The target is a gamma-glutamylcyclotransferase AIG2-like domain-containing protein from Eubacteriales. The site is a stretch of helices and neighboring loops, where charged side chains sit among hydrophobic patches.

Target sequence: MYYFAYGSNLNKEQMMSRCPDAIPVARVKLHGYQLTFNRVADIVEEEQAITWGAIYTVSSEDIKKLDRYEGYPRLYNKMPVTVEDNLGNIYQAFAYVLTIKGLNEPSDGYYHIIEQGYRDWGLPQKPLREALKRSRLRVPVGHSEGLWRL

The starting minibinder, 94 residues long: MSRIYELFSEEDKKTAEKLKKALEKVKKARRKGEKDREAELELEKIVQTKKAHKALDKFFDNLTEEEQEKLYDERAESLDPDFPYIYMVKVLSA

Backbone model:
Amino acid sequence: MYYFAYGSNLNKEQMMSRCPDAIPVARVKLHGYQLTFNRVADIVEEEQAITWGAIYTVSSEDIKKLDRYEGYPRLYNKMPVTVEDNLGNIYQAFAYVLTIKGLNEPSDGYYHIIEQGYRDWGLPQKPLREALKRSRLRVPVGHSEGLWRL
Amino acid sequence: MSRIYELFSEEDKKTAEKLKKALEKVKKARRKGEKDREAELELEKIVQTKKAHKALDKFFDNLTEEEQEKLYDERAESLDPDFPYIYMVKVLSA
């Protein structure tokens, strides 16, 4: 089964340790979704956006372990996704999506894990940095919160 | 001492103590409204180890159904990415 990772499980060292049967497959992109942070990574619908990530094959035992780490179904739920690699190959996968929507800055350690994961897969760093910047707008300095919502 | 802690090997106990110490450093800075970047990176290095994942897997595998429901309830209210390790250290120290 294909699993689409866009957060800390992009870190190959972490993913291989959590899911011993997992096999890295391809770097991919998900159209129509924007990477966000609400303390943890999430994706939200945004027509013109792309979320970068990667595909792993995962066993049923790997999925049980992932579900425990992700707090499925209460913290993260599952969503089918269609993703594309740089050669135009299409993958039907599942992704975890956060049940609690919002923007809030991730911890430095958690962000560092994801940043390393982006390097592990050669993903563009700019969308990750932009997601971090957006997550900081939740606590605007000197503004009413409503003026700066994105 | 928790029931699950008594099931831990000496290696697992050492790993849990290392995690507890690293988590306390991060928590200490956060209580002051500060970031301790070195402590956060230290915690990150520990949580990525095979030993930390093994200890956490053993912890999860030994939860009763009631304990698992409590975990899910608290997990749903926590957006902390380190929550699984925080919860484990809390339960093991009880």

All structures and binding outcomes here are computed, not measured. Each design mutates the best binder so far, called the template, and is compared with it.

## Design 1: Gln48Ile

Gln48, in binder helix 3, hydrogen-bonds to target Asn11 and rests against Ile113. With isoleucine there, predicted binding gets far better. Ile48 touches target Glu13, Gln14 and Ile113, and its backbone hydrogen-bonds to Ser17. A compact, branched side chain probably fits better between these target helices. This becomes the template.

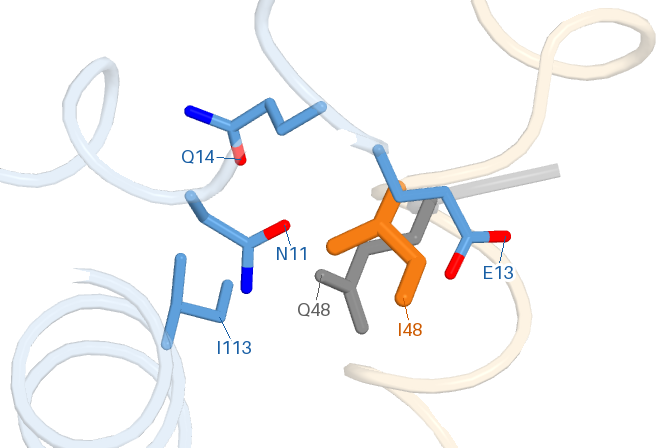
Gln48Ile, with the old side chain gray, the new one orange, and target Asn11, Glu13, Gln14 and Ile113 blue. In every panel, a dashed line is a polar contact in that particular model; some don't hold up in repeat predictions, and the text doesn't count them.

## Design 2: Leu79Trp

Leu79, in a binder loop, lies against target Arg39 and Leu98. Tryptophan greatly impairs predicted binding. It leaves Arg39 and touches target Asn38, Leu75, Leu98, Ile100 and His143. Accommodating such a large ring may cost more than the added contacts repay.

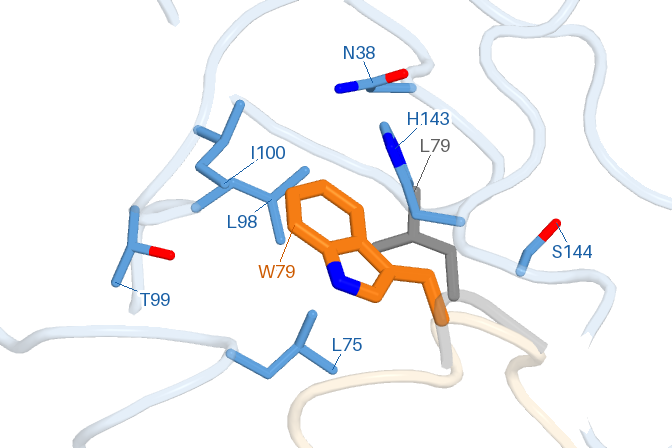
Leu79Trp among target Asn38, Leu75, Leu98, Ile100 and His143.

## Design 3: His53Met and Asp61Glu

In binder helix 4, His53 touches target Ser17 and Tyr69 and hydrogen-bonds to Arg18, while Asp61 forms a salt bridge with target Arg68. For this variant, modelled binding strength shrinks sharply. No reliable bound arrangement emerges. Losing the histidine's hydrogen bond or lengthening the acid could be responsible.

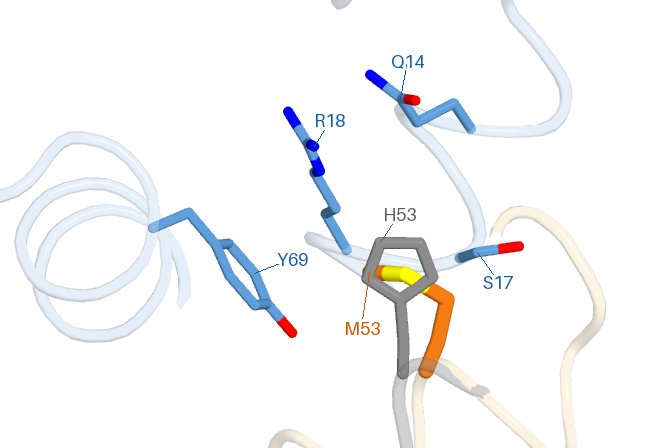
His53Met laid onto the template's pose, near target Gln14, Ser17, Arg18 and Tyr69.

## Design 4: Glu44Ala

Glu44, in binder helix 3, hydrogen-bonds to target His112 and touches Ile113. After the change to alanine, predicted binding improves. Ala44 sits against target Gly109 and Ile113, suggesting that a methyl group suits this close approach better than a long, charged side chain. The mutation joins the template.

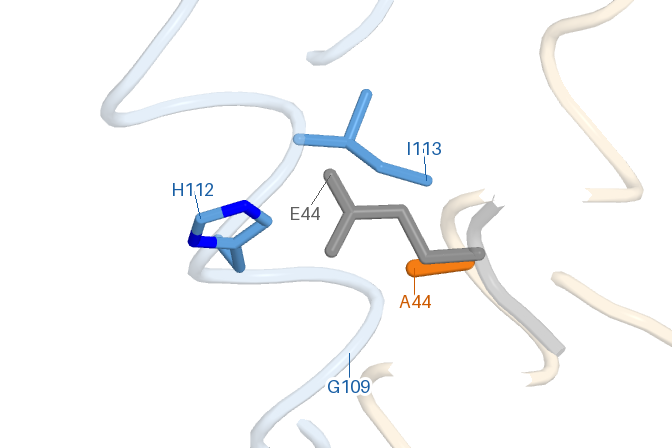
Glu44Ala opposite target Gly109, His112 and Ile113.

## Design 5: Ala76Val

Ala76, in binder helix 5, touches target Arg74. The valine variant shows essentially unchanged predicted binding. Val76 also reaches target Leu75 and Ile100, but losses elsewhere, including binder Leu79's contact with target Leu98, may offset that. The template keeps alanine.

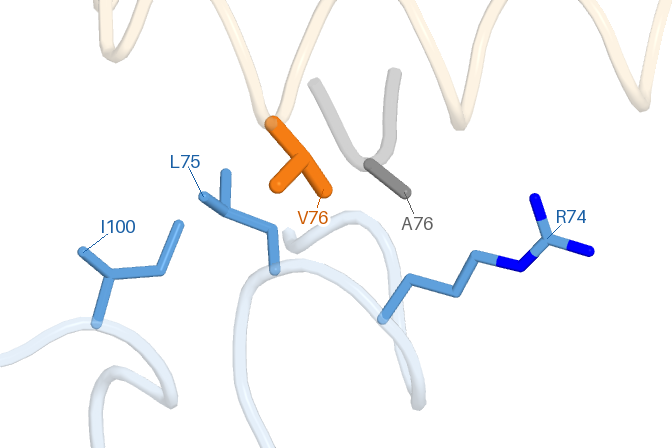
Ala76Val beside target Arg74, Leu75 and Ile100.

## Design 6: Lys50Pro

Lys50, in binder helix 4, touches target Ser17 and hydrogen-bonds to it through the backbone. With proline, predicted binding gets much worse. Pro50 still touches Ser17, but the bond disappears, as does binder Ile48's packing. Proline has no backbone NH to donate, and its rigid ring probably disturbs the local fit.

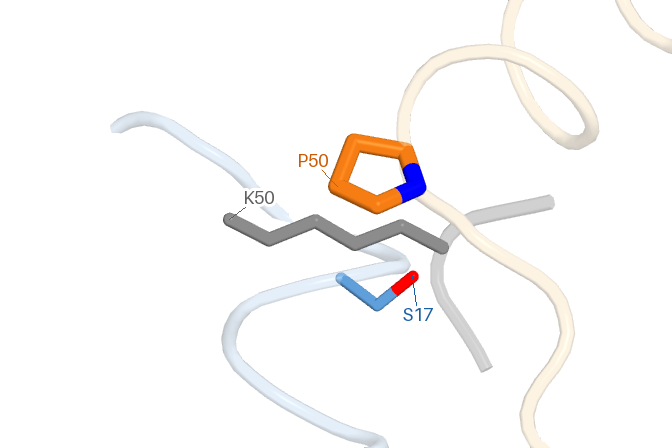
Lys50Pro next to target Ser17.

## Design 7: Ala76Tyr

Binder Ala76, resting on target Arg74, now becomes tyrosine. This hardly moves predicted binding. The ring keeps Arg74 and adds target Ile100, so there seems to be room for bulk but little reward for it.

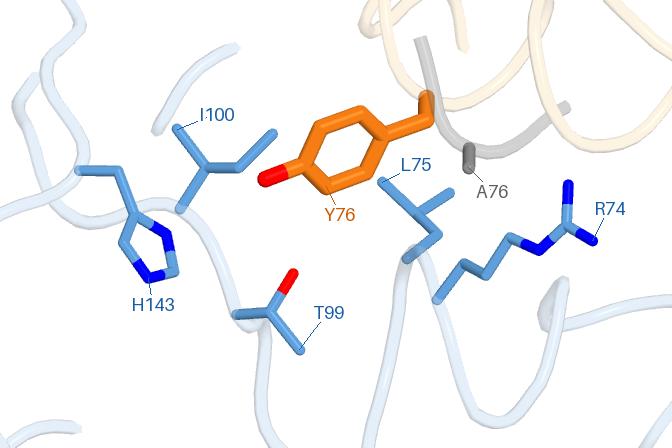
Ala76Tyr with target Arg74, Leu75, Thr99, Ile100 and His143.

## Design 8: Lys35Arg and Ile48Tyr

Binder loop residue Lys35 forms a salt bridge with target Glu105, while Ile48 nestles against target Glu13, Gln14 and Ile113. With both mutated, computed binding strength drops steeply. The binder shifts: Arg35 only grazes target Ser107, and Tyr48 keeps Gln14 and Ile113 but loses Glu13. The bulky ring, the lost salt bridge or both may be to blame.

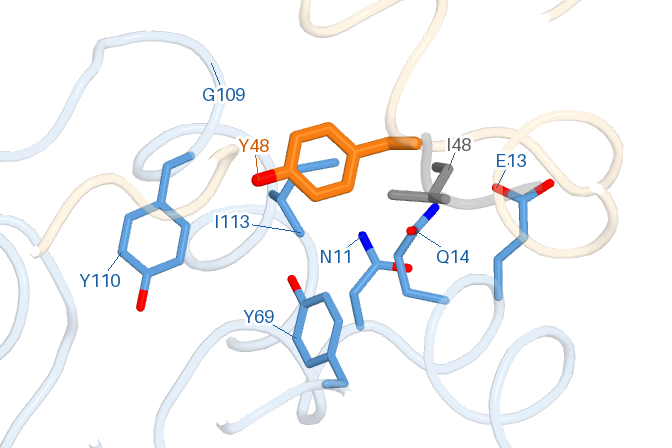
Ile48Tyr amid target residues including Glu13, Gln14 and Ile113.

## Design 9: Leu56Met

Leu56, in binder helix 4, leans on target Tyr69. After the swap to methionine, predicted binding remains comparable. Met56 makes the same contact, so either hydrophobic side chain appears able to cover the ring.

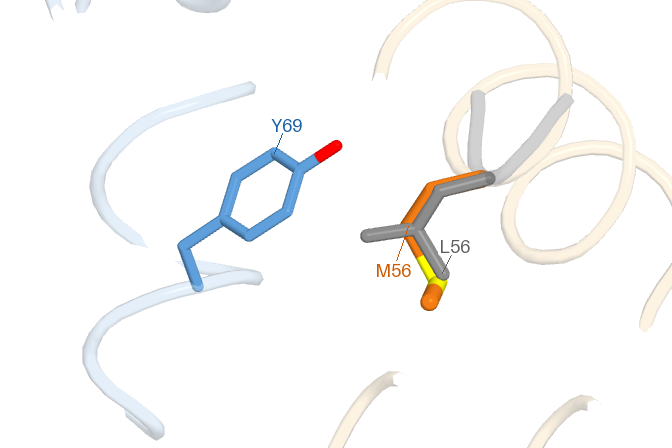
Leu56Met against target Tyr69.

## Design 10: Lys50Ser

Binder Lys50 meets target Ser17 through both packing and a backbone hydrogen bond. The serine variant shows about the same predicted binding. Ser50 loses the packing but keeps the bond. Together with the proline result, this suggests that the backbone is what matters here.

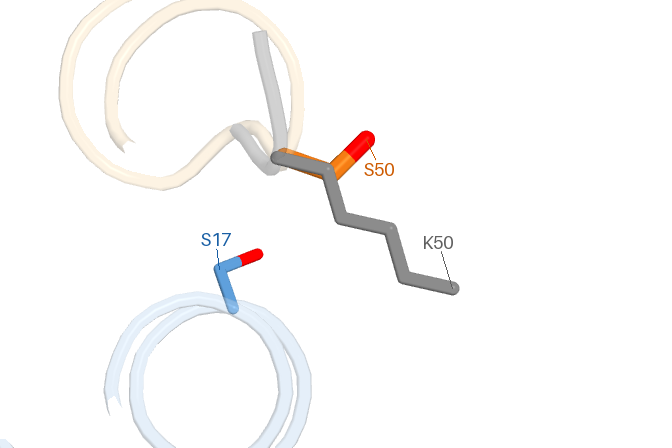
Lys50Ser next to target Ser17.

## Design 11: Tyr72Ala and Ala76Val

Tyr72 and Ala76, a turn apart in binder helix 5, both touch target Arg74. When it comes to this pair of mutations, predicted binding gets better. Both new residues keep that contact, Val76 adds target Ile100, and binder Arg75 gains a hydrogen bond to the backbone of target Arg68.

Valine alone makes little difference, so trimming the tyrosine seems to help, at least alongside valine, perhaps by letting the helix settle. Both mutations enter the template.

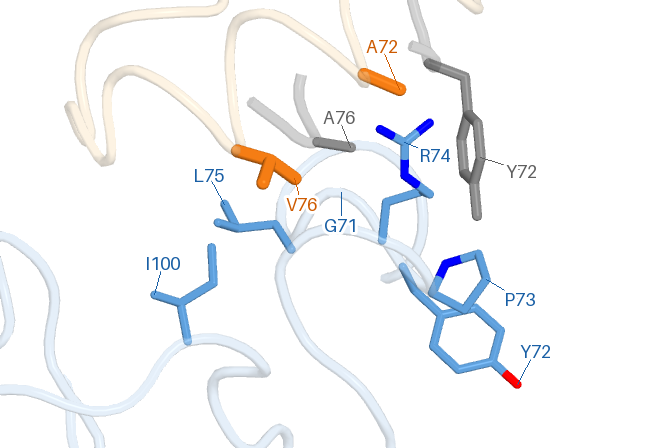
Binder mutations Tyr72Ala and Ala76Val near target Gly71, Arg74, Leu75 and Ile100.

## Design 12: Ile48Val

Binder Ile48 contacts target Glu13, Gln14 and Ile113. Shortening it to valine leaves predicted binding about where it was. Val48 retains those contacts and the backbone bond to target Ser17, so isoleucine's extra carbon looks dispensable.

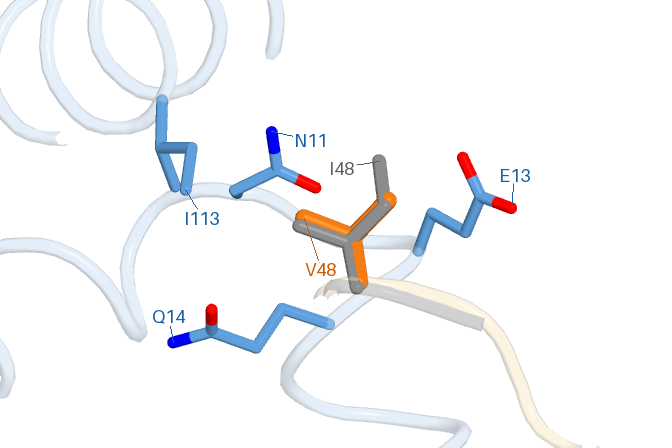
Ile48Val with target Asn11, Glu13, Gln14 and Ile113.

## Design 13: Glu34Lys and Ile48Thr

Binder loop residue Glu34 has no lasting contact with the target, while Ile48 sits on target Glu13, Gln14 and Ile113. For this variant, modelled binding strength holds roughly steady. Lys34 also finds no regular partner, and Thr48 loses only Glu13. Threonine branches like valine, hinting that shape counts for more here than strict hydrophobicity.

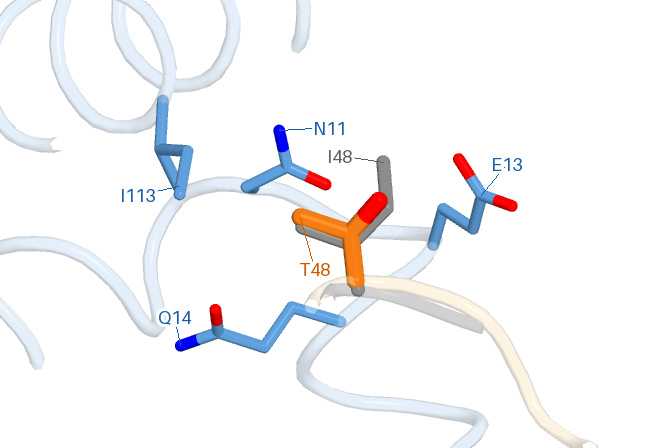
Ile48Thr with target Asn11, Glu13, Gln14 and Ile113.

## Design 14: Glu40Tyr and Arg75Ile

Glu40, in binder helix 3, touches target Asp108, and Arg75, in helix 5, hydrogen-bonds to the backbone of target Arg68 and Tyr69. After both mutations, predicted binding deteriorates greatly. The binder cannot be placed with confidence. Isoleucine's side chain cannot make arginine's hydrogen bonds, a plausible cause, though the tyrosine may also contribute.

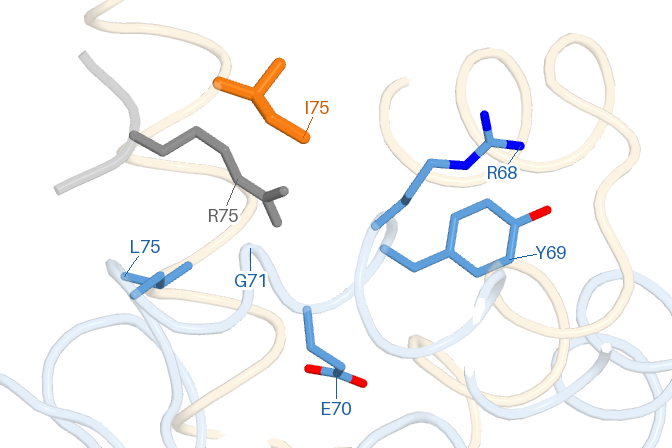
Arg75Ile laid onto the template's pose, near target Arg68, Tyr69, Glu70, Gly71 and Leu75.

## Design 15: Leu41His

Leu41, in binder helix 3, lies against target His112. The histidine variant shows much the same predicted binding. His41 keeps the contact, and binder Glu40 gains a hydrogen bond to the backbone of target Gly109. This spot apparently tolerates a polar ring.

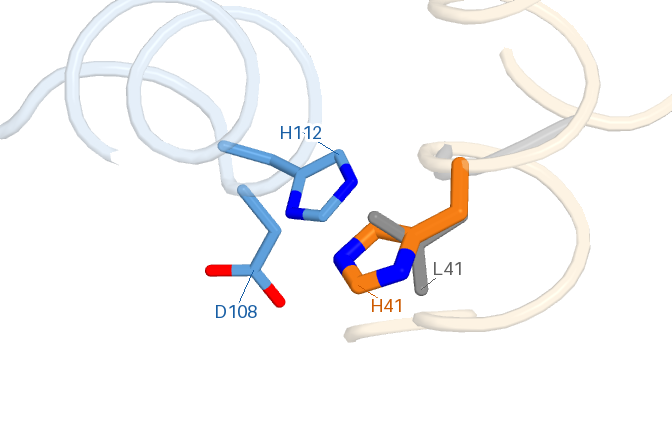
Leu41His beside target Asp108 and His112.

## Design 16: Leu79Lys

In the current template, binder Leu79 touches target Arg39 and Ile100. With lysine, predicted binding stays about level. Lys79 keeps Arg39 and trades Ile100 for target Asn38. A slim, flexible chain may adapt where tryptophan cannot.

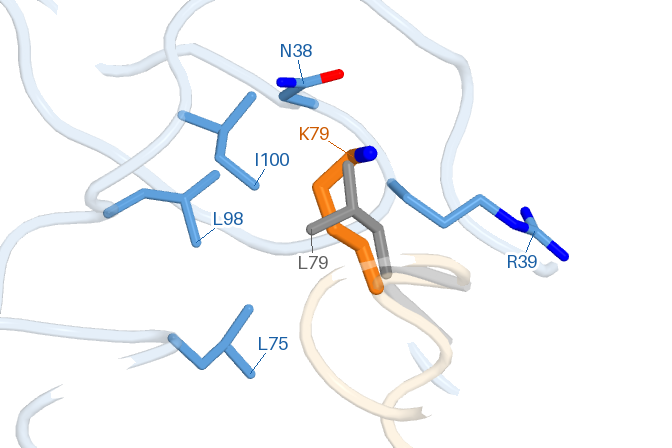
Leu79Lys among target Asn38, Arg39, Leu75, Leu98 and Ile100.

## What the target wants

Design 11 ranks best overall. It carries Glu44Ala, Gln48Ile, Tyr72Ala and Ala76Val, and is predicted to bind far better than the start.

Its sequence: MSRIYELFSEEDKKTAEKLKKALEKVKKARRKGEKDREAELELAKIVITKKAHKALDKFFDNLTEEEQEKLADERVESLDPDFPYIYMVKVLSA

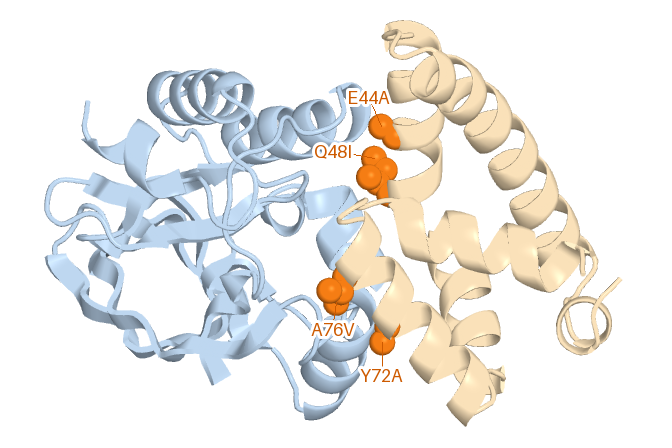
The final complex, with the target pale blue, the binder pale orange and side chains that differ from the start as orange spheres.

On binder helix 3, the predictions favor compact side chains facing target Ile113: alanine at 44 and isoleucine at 48, where valine or threonine also serves. On helix 5, they favor alanine at 72 paired with valine at 76, against target Arg74 and Ile100.

Polar contacts surround this packing. Binder Asp57 and Asp61 pair with target Arg68, and binder Glu69 and Asp73 with target Arg74. Binder Lys35, His53, Asp61 and Arg75 look worth keeping, although the evidence comes only from double mutations. Positions 41 and 56 accept the similarly sized replacements tried.

The predictions argue against proline at binder position 50, tryptophan at 79 and possibly a large ring at 48. Overall, they favor a close fit with intact backbone hydrogen bonds over added bulk.